Side-Chain Choices in a Minibinder for a Thioredoxin-Like Protein

The target is a thioredoxin-like protein from Alphaproteobacteria.

Target sequence: MATFIGDALTWGHGPTTLDVFLEPTCGHCGRAFAKLPALLEAAGEDRLTVRIFLQSQPWHLFSPVICRAILAAAATDGGKGAAWDIFEKVFAHRDDFIATEHCKGANMQVSQAEILSRIKALTGVDVTEPLELKAVTNEMKRHAKIARQNGVHGSPTFIVNGLINDGMGSRDEIGKWLVDLGLA

Starting minibinder: SPFDLLSDETLEKFKKYLKNKYGADLDIDEDTIKENGLTTKDVMKDFFENLFGGDIEKFYKALK

Predicted complex (target, then binder):
């Protein structure tokens, strides 16, 4: 069954909602991302819905292509699992996905084809064909529009039941996040 | 900066270069750039400095 791209980064079905705005090359975002499975388990999927919104940051050279790859993975046979795996592996191997060099070094020579090759090597997921789907572009734009409509300016940003919660941070323990969500 | 003197034609070539090589499609991201207080030219200037070290000769060679 093909995964609807709009649901690619949504888990749980509870009435409490946590929307997390994440950029895939951001270290703070990686910390937040890593805690989401344990948070869902502790809260219960019948009490909490988690949605990740991708914050493509076009001033970071590879942020756009990686965001496209995550969403495009949902159109592959791997579905949401493939999208998650790309997200997870990019965070785990962050140095291979950021442009850290000025006019020197390997990242100046790296193309989007090489970025996609690294994703395939880490995950086994080949997103070359779905990468340019209009549905993927439209979903990227939808995530950006939701960020603008909610006044989201940075990553990670946490929205609880439709309202930004500035008190939530990537370094918080899950127990604090449960309190912030009204579930502890 | 020699970047500030580039023609609109050259800026469009550079925008296409960024999209084709890196998947950095600045036209799609224009609203995100603006919301963060930047222009597309600001973002391209930063890439020029970071990718080419401000070296205009290296820049033109890459656009060929």

All structures and effects on binding described here are computed predictions, not measurements.

Problem: The binder's loop residues G23 and A24 only graze the target, G23 at P64, V65 and Q112, and A24 at L61 and P64. What do G23L and A24I do together?

Solution: Predicted binding is greatly reduced, with no reliable placement on the target. Two bulky side chains may crowd this loop, or it may need glycine's flexibility. The starting sequence remains the working design.

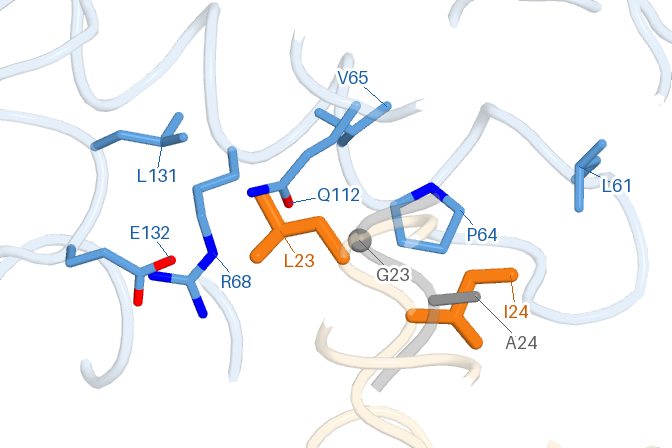
G23L and A24I near target L61, P64, V65 and Q112, with old side chains gray, new ones orange and target residues blue. Here and below, any dashes link polar atoms that lie close in one sampled model; the text counts only contacts that most of the models share.

Problem: N36, in the binder's second helix, rests against target W59. How does N36F fare?

Solution: This design is expected to be a much weaker binder and is dropped. No convincing complex forms in the model, so contacts cannot explain the result.

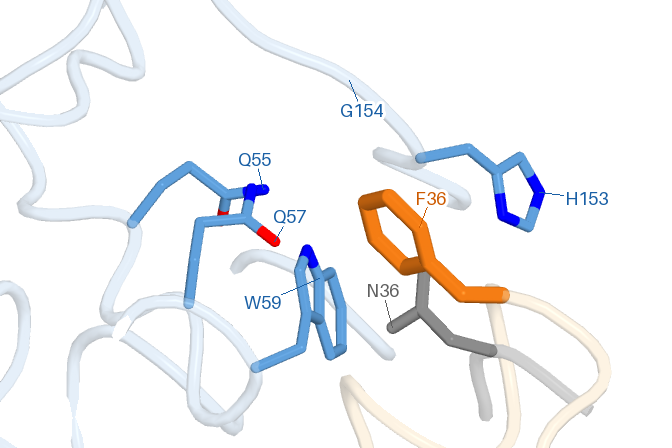
N36F with target Q55, W59 and H153.

Problem: Binder I28, in the second helix, leans on target K141, while D46, in the third, brushes target W59. What follows from I28M with D46E?

Solution: The modelled interface deteriorates sharply, leaving the binder's position uncertain. Either longer side chain could be responsible, and neither is kept.

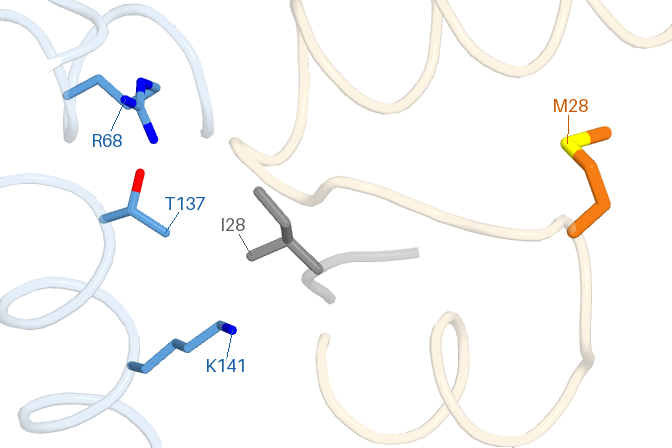
I28M near target T137 and K141.

Problem: K21, in the binder's first helix, touches target S111 and shares a backbone hydrogen bond with Q112. Binder L51 lightly meets target L61, C103 and M108. What do K21H and L51M change?

Solution: The pair is expected to reduce affinity and is set aside. H21 keeps the lysine's contacts, and M51 settles against target L61 and M108. However, binder K19 and N20 lose their hydrogen bonds to target Q112, and binder N50 its backbone bond to target C103, which probably outweighs the added packing.

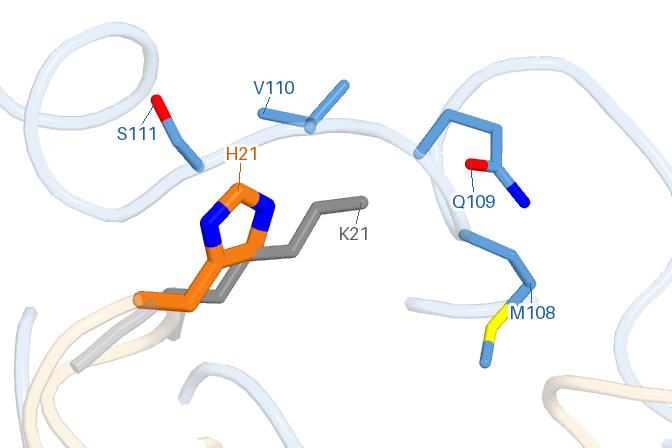
K21H beside target V110 and S111.

Problem: Binder D29 lies against target P58, and binder N36 against target W59. What happens with D29E plus N36F?

Solution: The combination is computed to be highly unfavorable, with no dependable bound arrangement. Lengthening the acid does not rescue the phenylalanine here, and the working design stays.

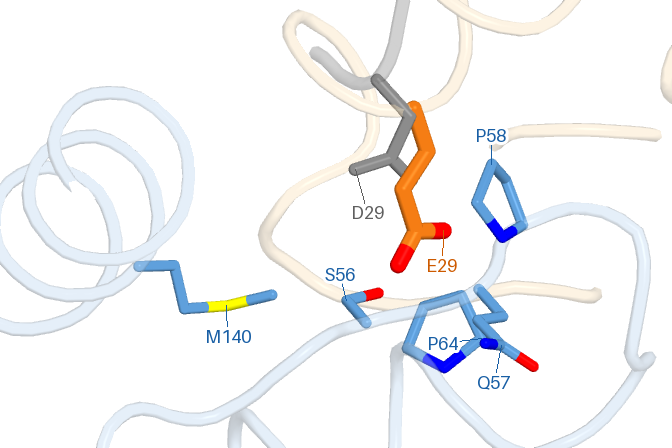
D29E near target S56 and P58.

Problem: Binder N36 contacts target W59, and F47, in the third helix, covers target W59 and L61. How do N36S and F47Y perform?

Solution: Predicted binding is reduced, so both are discarded. S36 still touches target W59. Y47 contacts target P58 and L61 and hydrogen-bonds to the P58 backbone, but leaves W59. Poorer coverage of the tryptophan may be the cost, despite new contacts from binder I28 to target M140 and binder D29 to target S56.

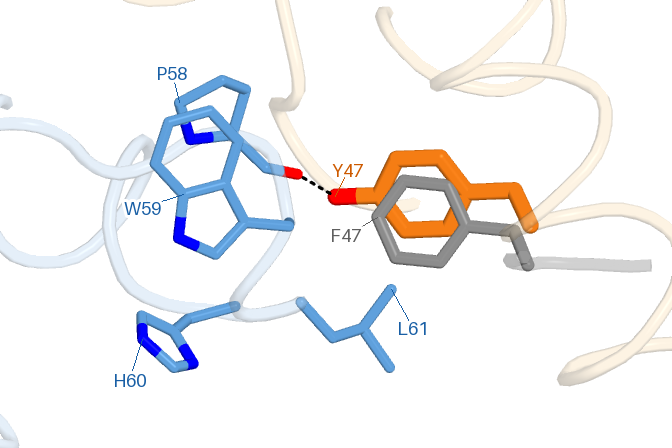
F47Y with target P58, W59 and L61.

Problem: Binder A24 skims target L61 and P64, and binder D29 touches target P58. What is the effect of A24V with D29E?

Solution: The modelled interface improves, and this becomes the working design. V24 nestles against target P58 and P64, while E29 keeps P58 and hydrogen-bonds to target S56. Binder F47 also reaches P58, although binder Y22 loses target F62 and V110. Fuller nonpolar packing and the new hydrogen bond may both contribute.

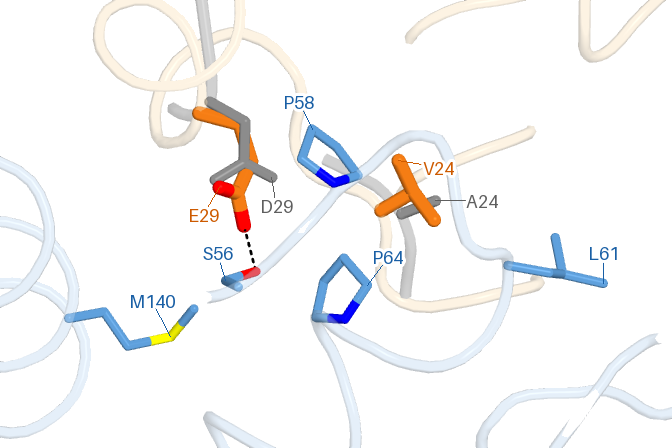
A24V and D29E near target S56, P58 and P64.

Problem: In the binder's third helix, N50 now touches target H102, and L51 touches target L61. What do N50Y and L51M bring?

Solution: They are expected to reduce affinity severely and are not retained. The model cannot place the binder with confidence. An aromatic ring may be too large beside target H102, but its effect cannot be separated from the methionine's.

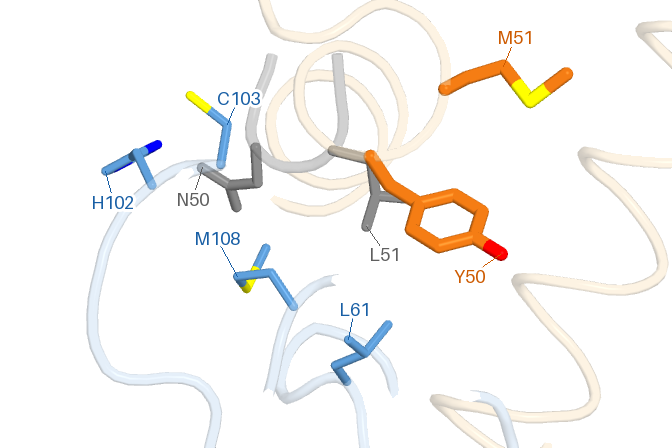
N50Y and L51M near target L61, H102, C103 and M108.

Problem: Binder I28 contacts target T137 and K141, E29 engages target S56 and P58, and N50 meets target H102. What about I28R, E29K and N50F together?

Solution: A far weaker binder is expected, with no settled position, so the working design stands. New positive charges near target K141 could be repelled, though the bulky F50 is another suspect.

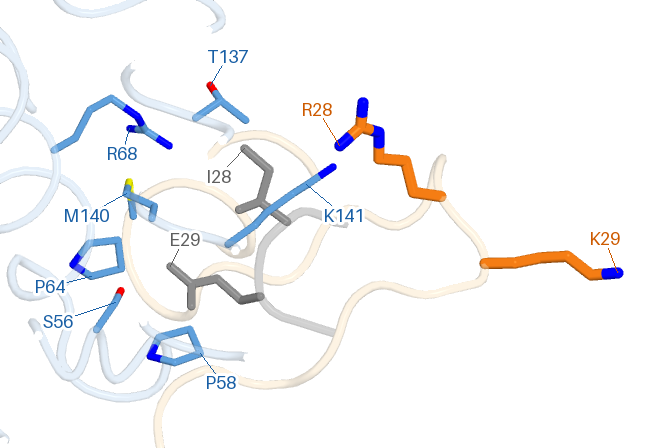
I28R and E29K near target S56, P58 and K141.

Problem: Binder N36 still rests on target W59. What does N36F do with V24 and E29 present?

Solution: Here it is expected to enhance affinity, and it joins the working design. F36 fits against target Q55, W59, H153 and G154, a broad surface that suits a flat ring. Binder D31 gains target A144, and binder E35 gains target G151. Only V24 distinguishes this design from the earlier D29E and N36F pair, suggesting that the valine helps seat the binder so the ring can fit.

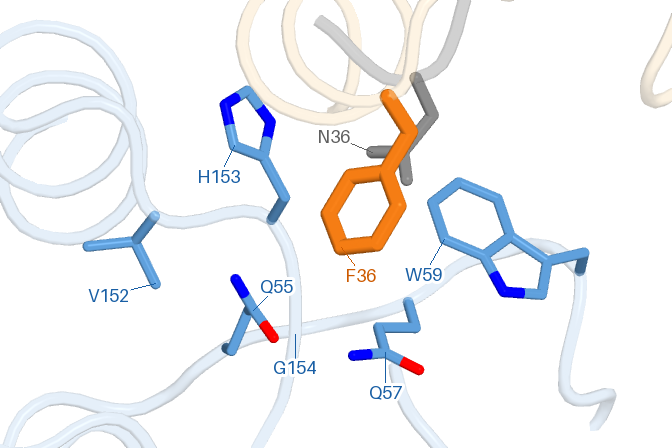
N36F among target Q55, W59, H153 and G154.

Problem: Binder I28 now lies against target T137, M140 and K141. How does its isomer do in I28L?

Solution: The substitution is computed to be strongly unfavorable, and isoleucine stays. L28 keeps target M140 and K141 but loses T137, and the recent contacts with target A144 and G151 disappear. The different branching may shift the helix in this setting.

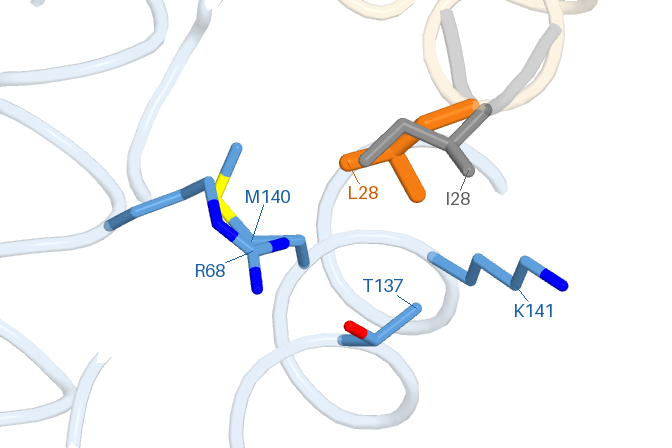
I28L near target T137, M140 and K141.

Problem: Binder L26 touches target P58, and binder K34 sits against the like-charged target R148. Binder E35 forms a salt bridge with R148, hydrogen-bonds to target H153 and touches G151. What results from L26A, K34P and E35A?

Solution: Predicted binding is drastically reduced, no trustworthy complex emerges, and all three are dropped. Proline can break a helix, and the alanines remove packing and polar bonds, so several causes are plausible.

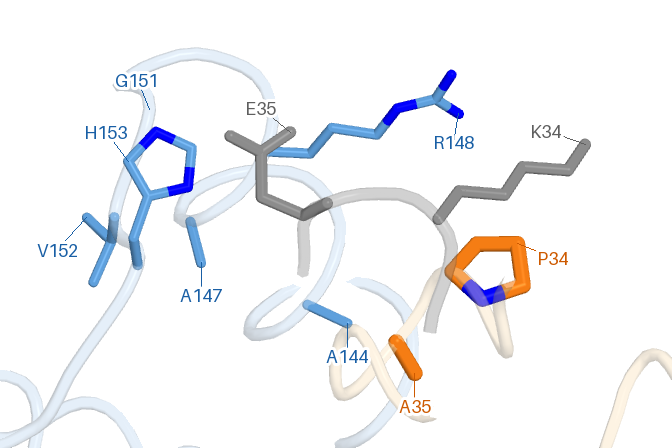
K34P and E35A near target R148, G151 and H153.

Problem: L5, in a loop near the binder's N-terminus, makes no lasting target contact. What does L5K do?

Solution: Predicted binding is essentially unchanged, and the working design keeps leucine. The lysine also stays clear of the target, which probably explains the tolerance.

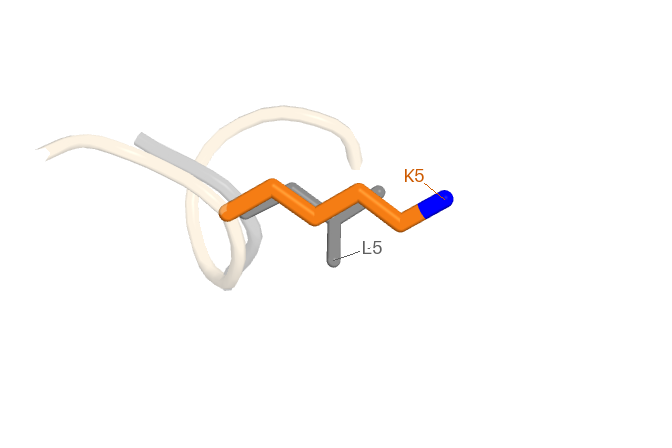
L5K, with no target residue close enough to draw.

Problem: Binder E35 engages target R148, G151 and H153, and binder F36 covers target Q55, W59, H153 and G154. How do E35K and F36K fare?

Solution: The modelled interface deteriorates badly, with no well-defined docking, and the pair is rejected. Likely reasons are a positive charge facing target R148 and the loss of the ring against W59.

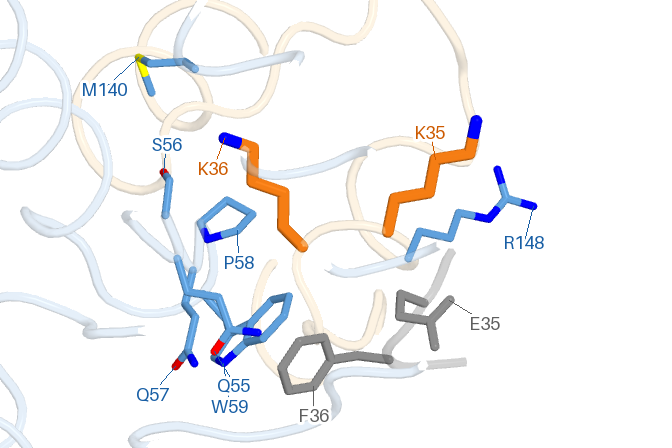
E35K and F36K near target Q55, W59 and R148.

Problem: M44, in the binder's third helix, has no persistent contact with the target. What is the effect of M44Q?

Solution: The design is expected to be a much weaker binder, so methionine stays. Q44 does not engage the target either, yet binder N50 loses its backbone bond to target C103. Methionine may support the binder's own fold in a way that polar glutamine cannot.

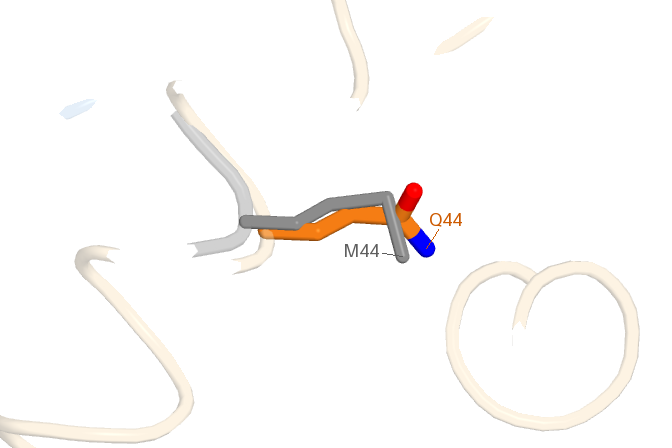
M44Q, with no target residue close enough to draw.

Problem: Binder I28 touches target T137, M140 and K141, while binder L5 and K61, the latter in the fourth helix, make no steady contact. What do L5K, I28L and K61E do together?

Solution: Predicted binding is improved, and all three enter the working design. L28 touches target T137 and K141, and binder V24 regains target P58, while some contacts with target H102, A144 and R148 are lost. K5 and E61 remain off the interface. Neither L5K nor I28L helps alone, so K61E or the combination presumably matters, but the contacts do not show how.

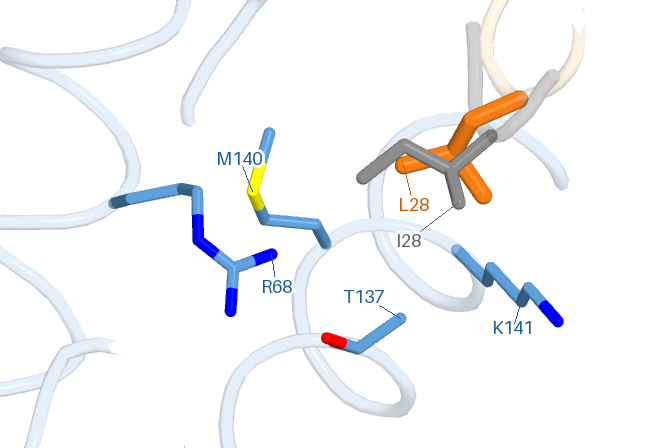
I28L with target T137, M140 and K141.

Problem: Binder Y22 rests on target L61 and hydrogen-bonds to the target M108 backbone. Binder L28 touches target T137 and K141, and binder L51 touches M108. What comes of Y22L, L28Q and L51M?

Solution: The trio is expected to reduce affinity greatly, gives no credible bound structure, and is not kept. Leucine cannot supply the tyrosine's hydrogen bond, and glutamine is less suited to nonpolar packing, but no single cause is isolated.

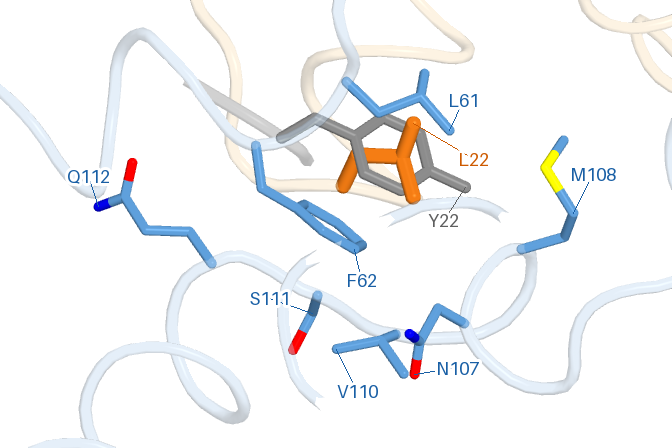
Y22L near target L61, F62 and M108.

The best design carries L5K, A24V, I28L, D29E, N36F and K61E. It has a confidently modelled interface and is expected to be a much stronger binder than the start.

Final sequence: SPFDKLSDETLEKFKKYLKNKYGVDLDLEEDTIKEFGLTTKDVMKDFFENLFGGDIEKFYEALK

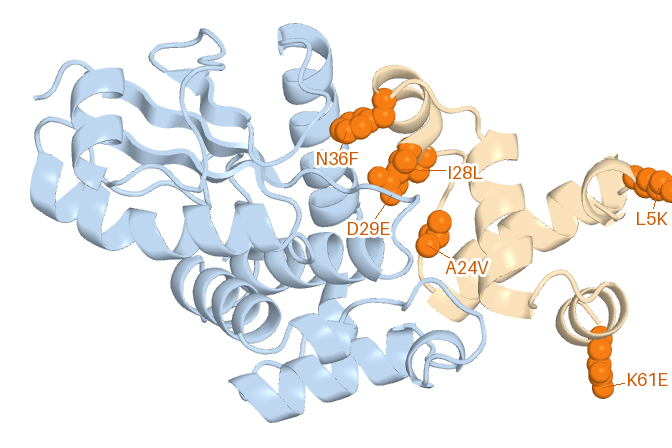
The whole final complex, with the target pale blue, the binder pale orange and side chains that differ from the start as orange spheres.

The predictions favor nonpolar coverage of the target's P58, W59, L61 and P64. The binder supplies it with a compact valine at 24, phenylalanine at 47 and, once V24 is present, phenylalanine at 36, supported by I33, L38 and V43. At binder position 28, they favor a branched nonpolar side chain against target T137 and K141, with the choice of isoleucine or leucine depending on the remaining sequence.

Around this center, the favored polar links join binder E29 to target S56, binder Y22 to the target M108 backbone, binder residues 19 to 21 to target Q112, and the binder N50 backbone to target C103. The predictions disfavor glutamine in place of binder M44, even though it lies off the interface. On the weaker evidence of combined substitutions, they also argue against a bulky pair at binder 23 and 24, aromatic rings at 50, methionine at 51, proline in the second helix, and added positive charge facing target K141 or R148.